Scientist: The target is a CRM domain-containing protein: MIKQANIQLGKNGITENFIKTLQDHFKNHGSVRISVLKSAGHDKSKVKEYTNEIIDKLGKRYTAKAIGFVIVIKKWRKNVR

The starting antibody Fv is: VH: QVQLVQSGAEVKKPGASVKVSCKASGYTFTNVYMHWVRQAPGQGLEWMGRINIGMDYTKYAPRLQDRVTMTRDTSTSTVYMELSSLRSEDTAVYYCARGEHYYSNDLPYWGQGTTVTVSS VL: DVVMTQSPLSLPVTLGQPASISCKSSQSLKYVDGTIALNWFQQRPGQSPRRLIYEGSNRDSGVPDRFSGSGSGTDFTLKISRVEAEDVGVYYCMQYVGTISTFGQGTRLEIK

In silico complex, binder last:
């Protein structure tokens, strides 16, 4: 059974540590839901920027969508990119 | 089968703008990046930027960011690249190129190229 | 920006002989999952670029097995084991490890 993890993106943005944390969650989860906090720049253009930055830093087994101020990342068993 | 078909050759004067189109077929249009790459005569390839078609989000090469605009029309499966304030050094073949599914940047698919000539 | 440096820029080769093209990056091209964000392209005279090698070492569909890519970190090599007449053209490496992609200067392969 694939579970969804929930994490928050704060004022520090997409740091190396954030990416490591994100990858650690995928050790036990198939998807991660990221809540973009006000401190991270709370507008839709900033959410798009974060989403594209995460996509670029992850490998081919990951996809991402932005829904309002939430980013949903999924890990697949094979490359989808 | 993925196909990228670009608009025809353009001749422009310095100071004008050019808008090149790239029509896509053979895939789901919205889950990819579309990239633009240009090549001046006798020169190498220069990445100009990309558009995330699904999110309508662009990233441009720093050298060009104040003059380039990339847009898309999902109803016609077409991406556009507009370059303003043209100079003679903008004379080049302009290519659209598509990443793999799900926002890849590795460019397996290329359009045929569009020659843009900027001359007085 | 990540700088990609190719050598040689001009590569005359006798038919049937091997060719080797080097590409060096100013920083690592390794994604966090270990994949290499480096492709090799071939551009034949008058044609659009064609992807030959993706992720450093994988041949694209329809690419002859005389082409091979290798390397890691910041040093990469494209090899052609036996050059054929149809291999004439310019070869580019490209990095895509970040949001901004960059190409090497190109290596013009010619038959001498």
């Amino acid at each position: 059974m694939i579970k969804q993890a929930n994490i928050q993106l704060g004022k520090n943005g997409i740091t190396e540590n954030f990416i490591k944390t994100l990858q650690d969650h995928f050790k036990n989860h198939g998807s991660v839901r990221i809540s973009v906090l006000k401190s991270a720049g709370h507008d839709k253009s900033k959410v798009k920027e974060y989403t594209n930055e995460i996509i670029d830093k992850l490998g081919k087994r990951y996809t991402a969508k932005a829904i309002g101020f939430v980013i949903v990342i999924k890990k697949w068993r094979k490359n989808v990119r | 089968q993925v196909q990228l078909v670009q608009s025809g050759a353009e001749v422009k004067k310095p100071g004008a703008s050019v808008k090149v189109s790239c029509k896509a077929s053979g895939y789901t249009f919205t889950n990819v990046y579309m990239h633009w790459v240009r090549q001046a005569p006798g020169q190498g390839l220069e990445w100009m930027g990309r558009i995330n078609i699904g999110m309508d989000y662009t990233k441009y090469a720093p050298r060009l960011q104040d003059r380039v605009t990339m847009t898309r029309d999902t109803s016609t499966s077409t991406v556009y690249m507009e370059l303003s304030s043209l100079r003679s050094e903008d004379t080049a073949v302009y290519y659209c190129a598509r990443g793999e599914h799900y926002y890849s940047n590795d460019l397996p698919y290329w359009g045929q190229g569009t020659t843009v000539t900027v001359s007085s | 920006d990540v700088v990609m440096t190719q050598s040689p820029l001009s590569l005359p080769v006798t038919l049937g002989q091997p060719a080797s093209i080097s590409c060096k990056s100013s920083q690592s091209l390794k994604y966090v999952d270990g994949t290499i964000a480096l492709n090799w392209f071939q551009q034949r005279p008058g044609q659009s670029p064609r992807r030959l090698i993706y992720e450093g070492s994988n041949r694209d569909s329809g690419v002859p097995d005389r082409f091979s890519g290798s390397g890691s970190g910041t040093d990469f090599t494209l090899k052609i084991s036996r050059v054929e007449a149809e291999d004439v053209g310019v070869y580019y490496c490209m990095q895509y490890v970040g949001t901004i992609s960059t190409f090497g200067q190109g290596t013009r392969l010619e038959i001498k």

All structures and binding effects here are predicted, not measured.

What does HC Y33R/S104G do, numbering each chain sequentially?

Colleague: It gives a predicted gain and becomes the template. HC R33 keeps the tyrosine's hydrogen bond to target N52 and turns the one to target D56 into a salt bridge. HC G104 gives up the serine's contact with target R81. Charge pairing or a more flexible loop may help, but neither substitution is isolated.

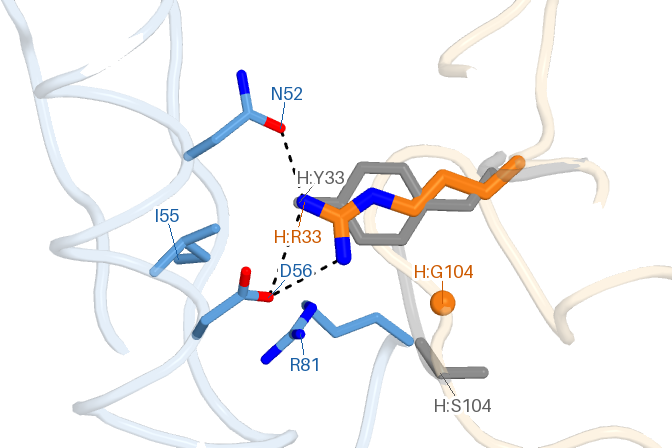
HC Y33R/S104G, with old side chains gray, new ones orange, and target N52, D56 and R81 blue. Only one of the repeated predictions is pictured each time, with dashes for its possible hydrogen bonds; a bond that most other predictions lack is treated as absent in the text.

Scientist: What about adding HC Y103T and LC Y96R?

Colleague: That candidate is far inferior by the score, with no reliable placement on the target. HC Y103 lay against target T51, N52, I55 and A64, while LC Y96 hydrogen-bonded to target K60. Threonine probably covers less surface, and arginine may repel the lysine.

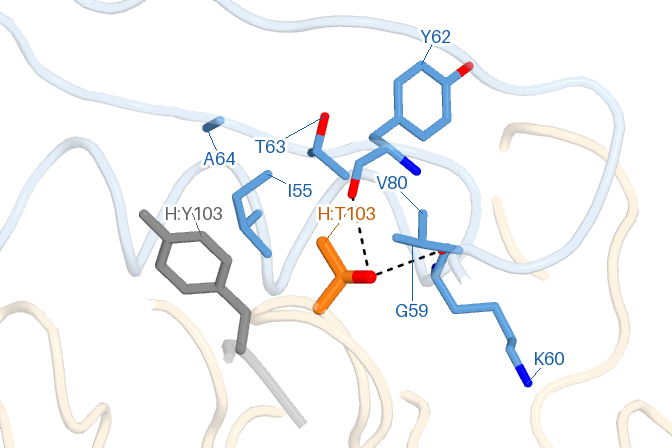
HC Y103T near target I55, T63 and A64.

Scientist: And HC D106Q with LC Y31E/V32W/D33Y?

Colleague: A large predicted loss, leaving the pose uncertain. Glutamine cannot keep the salt bridge from HC D106 to target K60. The three LC residues fitted around the target loop beginning at L58, partly through backbone hydrogen bonds, which bulkier rings might disrupt.

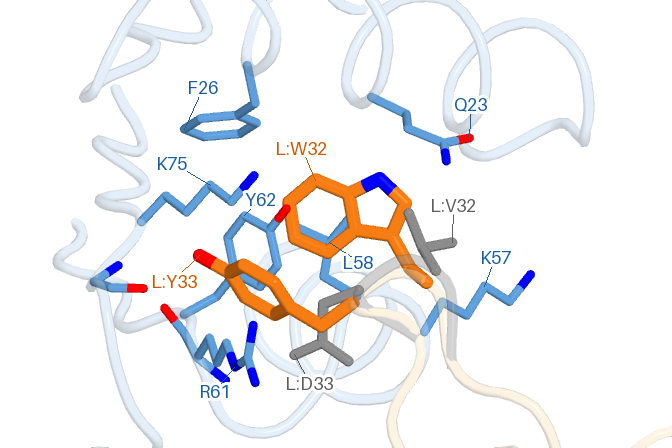
LC V32W/D33Y laid onto the template's pose, near target Q23, L58 and R61.

Scientist: How does HC R33N with LC V97R fare?

Colleague: It is far inferior by the score, and no convincing complex emerges. Asparagine removes the charge paired with target D56. LC V97 only grazed target D56 and K57, so arginine there may meet crowding or repulsion from the lysine.

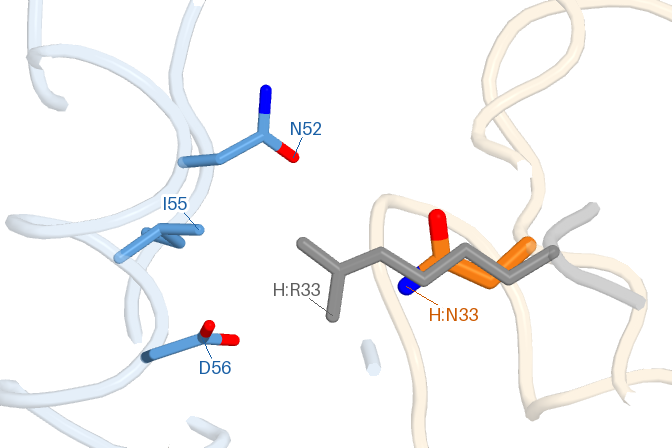
HC R33N beside target N52, I55 and D56.

Scientist: Next is HC R33Y/N52D/H101R with LC Y31K.

Colleague: This one is superior by the score, and all four substitutions carry forward. HC Y33 hydrogen-bonds to target D56 in place of the salt bridge, and HC D52 preserves the bond to target N52. HC 101 shifts from target R81 to I55. LC K31 drops the tyrosine's contact with target L58 but bonds to the backbone of target D56. That added polar anchor may help, though the credit cannot be divided.

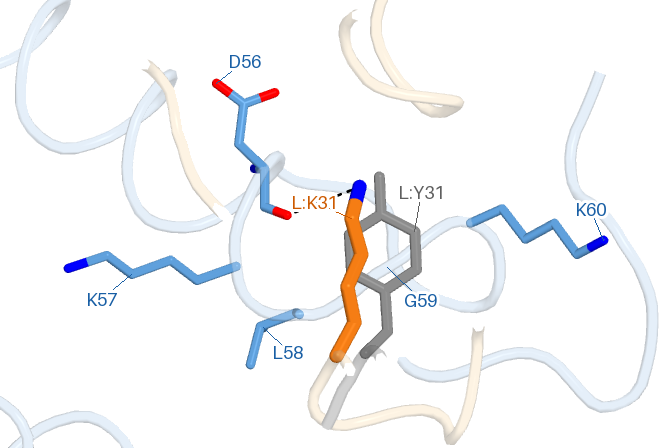
LC Y31K beside target D56, L58 and G59.

Scientist: What happens with HC R50N/Y102H and LC D33W/T99K?

Colleague: A large predicted loss, without a dependable pose. HC R50 paired with target D56, HC Y102 rested on target I55 and T63, and LC D33 bonded to the target backbone at K60 and R61. Disturbing these together probably matters more than changing the lightly engaged LC T99.

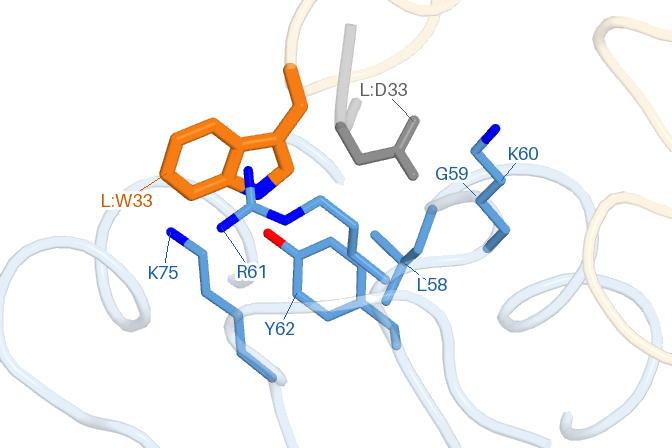
LC D33W laid onto the template's pose, near target G59, K60 and R61.

Scientist: And HC Y33S/R50E/Y57E with LC T99S?

Colleague: By the score it is far inferior, and its placement is unresolved. The glutamates replace residues facing target D56 and E49, so repulsion between acids is plausible. Serine may also be too short to reach target D56 as HC Y33 did.

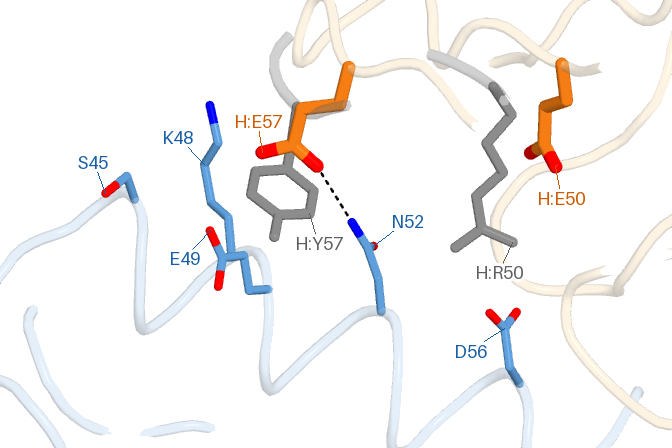
HC R50E/Y57E near target K48, E49 and D56.

Scientist: What does HC R101G/G104S do?

Colleague: It brings a predicted gain and is the new template. HC 101 loses its packing against target I55, and both new residues merely brush the target's C-terminal end. Their own contacts don't explain the result. The loop may settle differently, since HC Y33 gains a hydrogen bond to target N52 and packing against target D56.

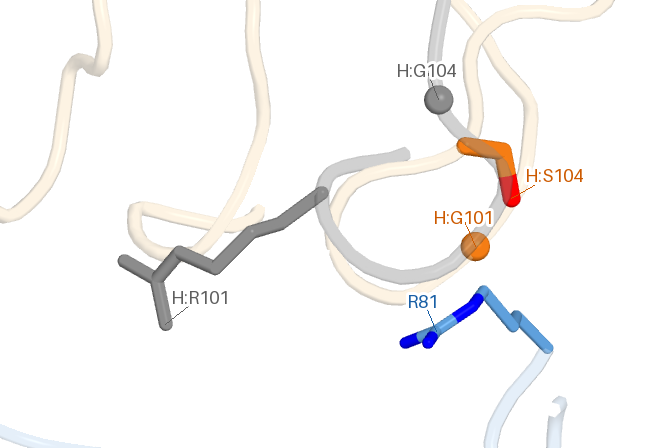
HC R101G/G104S near target R81, with the old binder laid onto the new pose.

Scientist: How about HC D56P/Y102D/S104I with LC D33S?

Colleague: The predicted loss is large, with no trustworthy pose. HC Y102 covered target I55, T63, V80 and R81, which a small, charged aspartate is unlikely to manage. The other positions made lighter contacts, although proline could also distort its loop.

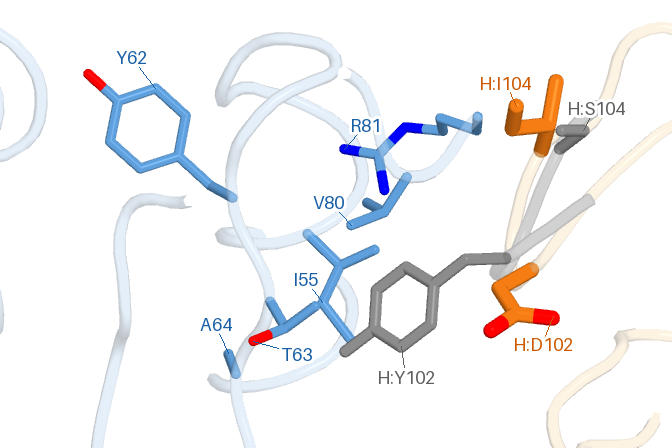
HC Y102D/S104I laid onto the template's pose, near target I55, T63, V80 and R81.

Scientist: And HC Y33S/Y57L/Y103M with LC G98K?

Colleague: Far inferior by the score, and the binding geometry is unclear. The tyrosines met target N52 and D56, K48 and E49, and I55, respectively. Removing their rings may strip support along that helix, while LC K98 adds bulk near target D56.

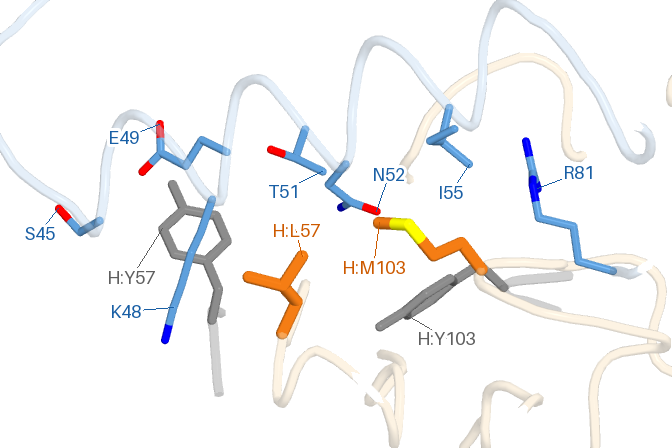
HC Y57L/Y103M near target K48, E49 and I55.

Scientist: What comes of HC Y102S with LC E55Q?

Colleague: A large predicted loss. HC S102 only skims target R81, where tyrosine packed broadly and bonded to the backbone of target A64. Neutral LC Q55 forfeits the salt bridge to target K60. Either change could be responsible.

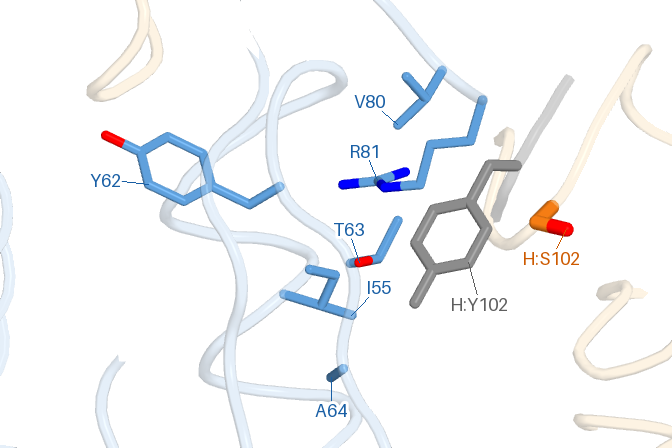
HC Y102S beside target I55, A64, V80 and R81.

Scientist: And HC Y33R with LC V32I?

Colleague: That is inferior by the score. LC I32 touches target I19 and Q23 just as valine did. HC R33 forms a salt bridge with target D56 but loses the tyrosine's packing and its bond to target N52. Arginine featured in an earlier gain, so its value may depend on its neighbours, or the isoleucine may carry a cost.

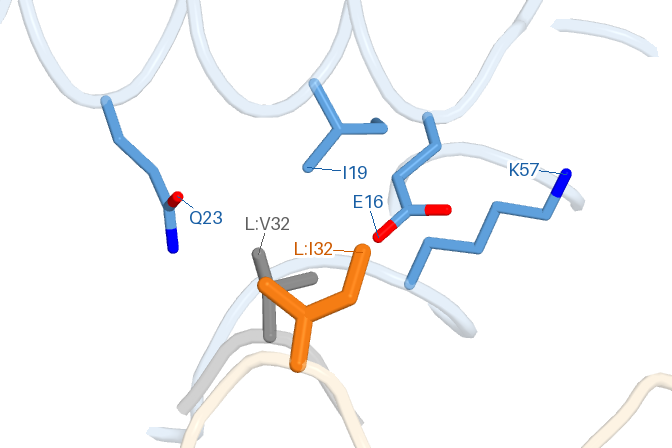
LC V32I beside target I19 and Q23.

Scientist: How does HC M55D/Y57F compare?

Colleague: It is far inferior by the score. HC D55 gains a salt bridge to target K48 but loses methionine's packing on target K48 and T51. HC F57 still packs, yet lacks the hydroxyl for bonding to target E49. The new charge pairing apparently cannot compensate.

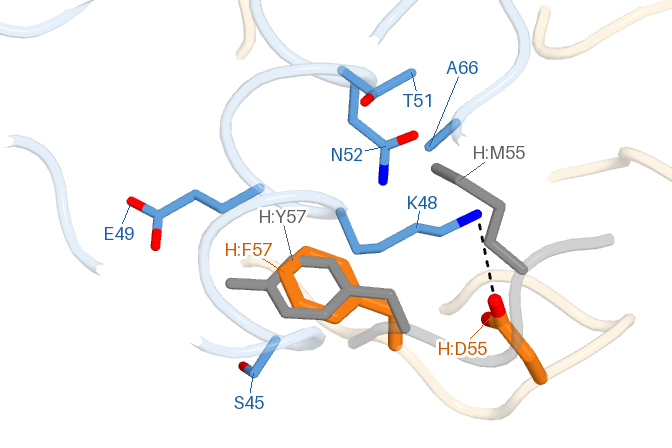
HC M55D/Y57F near target K48, E49 and T51.

Scientist: What about HC Y33R/M55Q/Y103G/S104D?

Colleague: This candidate shows a large predicted loss. HC R33 pairs with target D56, HC D104 with target K60 and R81, and HC Q55 bonds to target N52. However, the packing supplied by methionine and both tyrosines disappears, suggesting again that polar contacts cannot replace a close fit.

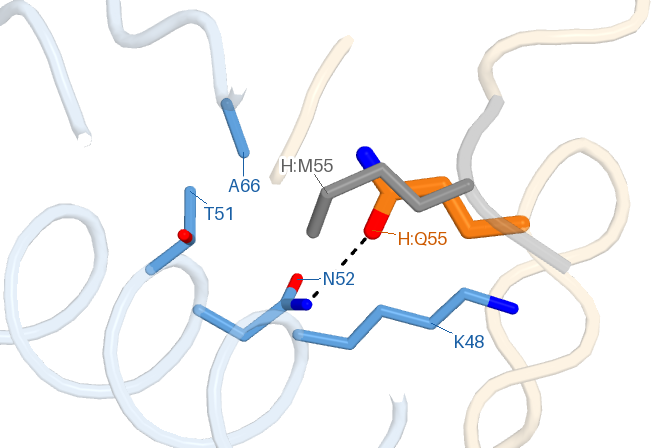
HC M55Q near target K48, T51 and N52.

Scientist: And HC Y33P/R50S?

Colleague: Far inferior by the score. Both old residues held target D56, and neither replacement keeps a stable contact. HC K59 pairs with that aspartate instead, which seems insufficient.

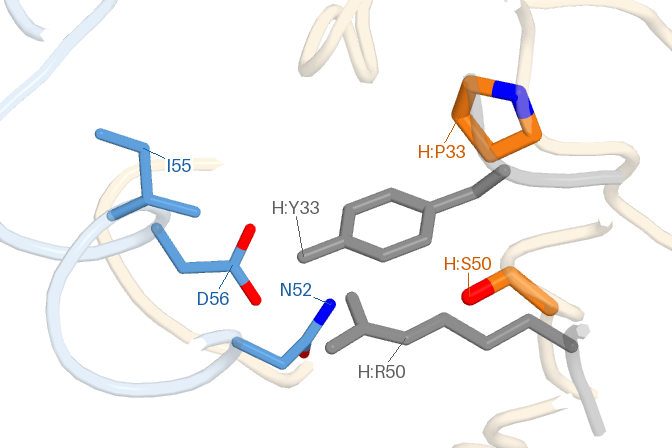
HC Y33P/R50S near target N52, I55 and D56.

Scientist: What does HC R50K with LC K31Y give?

Colleague: A large predicted loss, which the local contacts don't explain. HC K50 retains the salt bridge to target D56, while LC Y31 retains the bond to its backbone and adds packing. Elsewhere, HC M55 loses contacts with target K48 and T51, so the interface may shift.

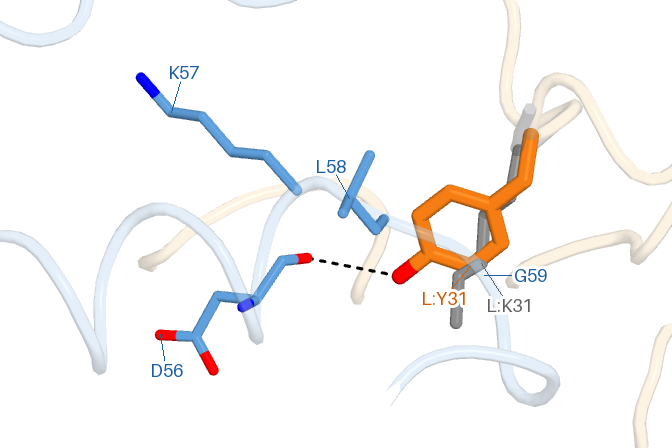
LC K31Y near target D56, K57 and L58, with the old binder laid onto the new pose.

Scientist: And HC Y33Q/Y103L with LC K31M/T99Y?

Colleague: It is far inferior by the score and cannot be placed with confidence. The rings against target N52, I55 and D56 are gone, and methionine's side chain cannot donate a hydrogen bond as LC K31 can. LC Y99 may also crowd target E53, where threonine sat.

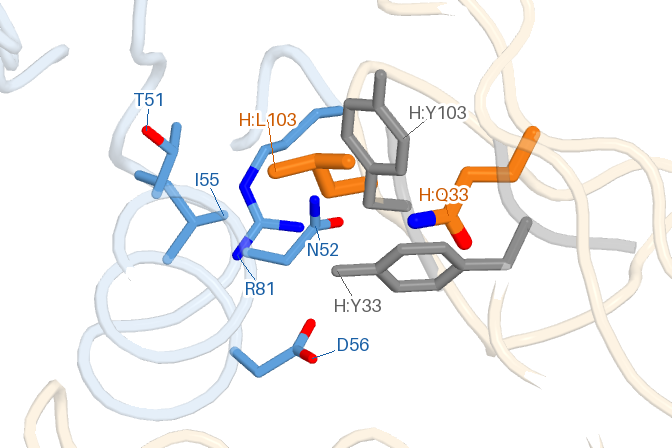
HC Y33Q/Y103L near target N52, I55 and D56.

Scientist: Which design ranks best overall?

Colleague: The template formed by HC R101G/G104S. It is far superior to the start by the score, and differs from it by HC N52D/H101G and LC Y31K: VH: QVQLVQSGAEVKKPGASVKVSCKASGYTFTNVYMHWVRQAPGQGLEWMGRIDIGMDYTKYAPRLQDRVTMTRDTSTSTVYMELSSLRSEDTAVYYCARGEGYYSNDLPYWGQGTTVTVSS VL: DVVMTQSPLSLPVTLGQPASISCKSSQSLKKVDGTIALNWFQQRPGQSPRRLIYEGSNRDSGVPDRFSGSGSGTDFTLKISRVEAEDVGVYYCMQYVGTISTFGQGTRLEIK

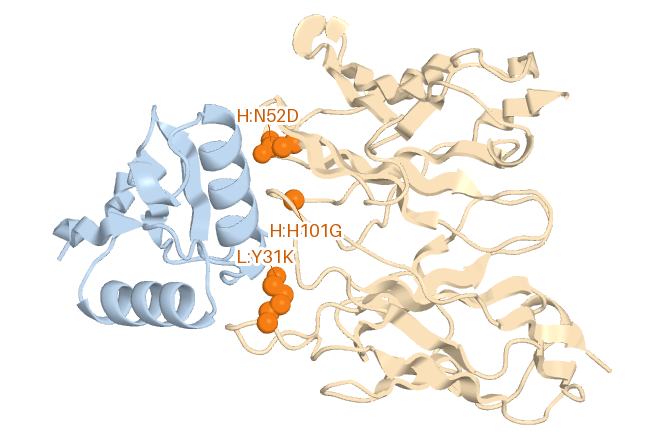
The final complex, with the target pale blue, the binder pale orange, and side chains that differ from the start as orange spheres.

Scientist: So what does this target want from a binder?

Colleague: The predictions favor hydrogen bonding and close packing around target N52 and D56, supplied by tyrosine at HC 33, arginine at HC 50, aspartate at HC 52, asparagine at HC 105 and lysine at LC 31. They also favor aromatic rings at HC 102 and 103 over target I55, with HC M55's nonpolar chain and HC Y57's ring and hydroxyl around target K48 and E49. At the edges, LC E55 complements target K60, HC K59 complements target E49, and LC V32 covers target I19 and Q23.

They disfavor shrinking the tyrosines, placing acids opposite target E49 or D56, crowding the target loop around G59, and trading packing for salt bridges. Because every candidate combines substitutions, these preferences for single positions remain inferences.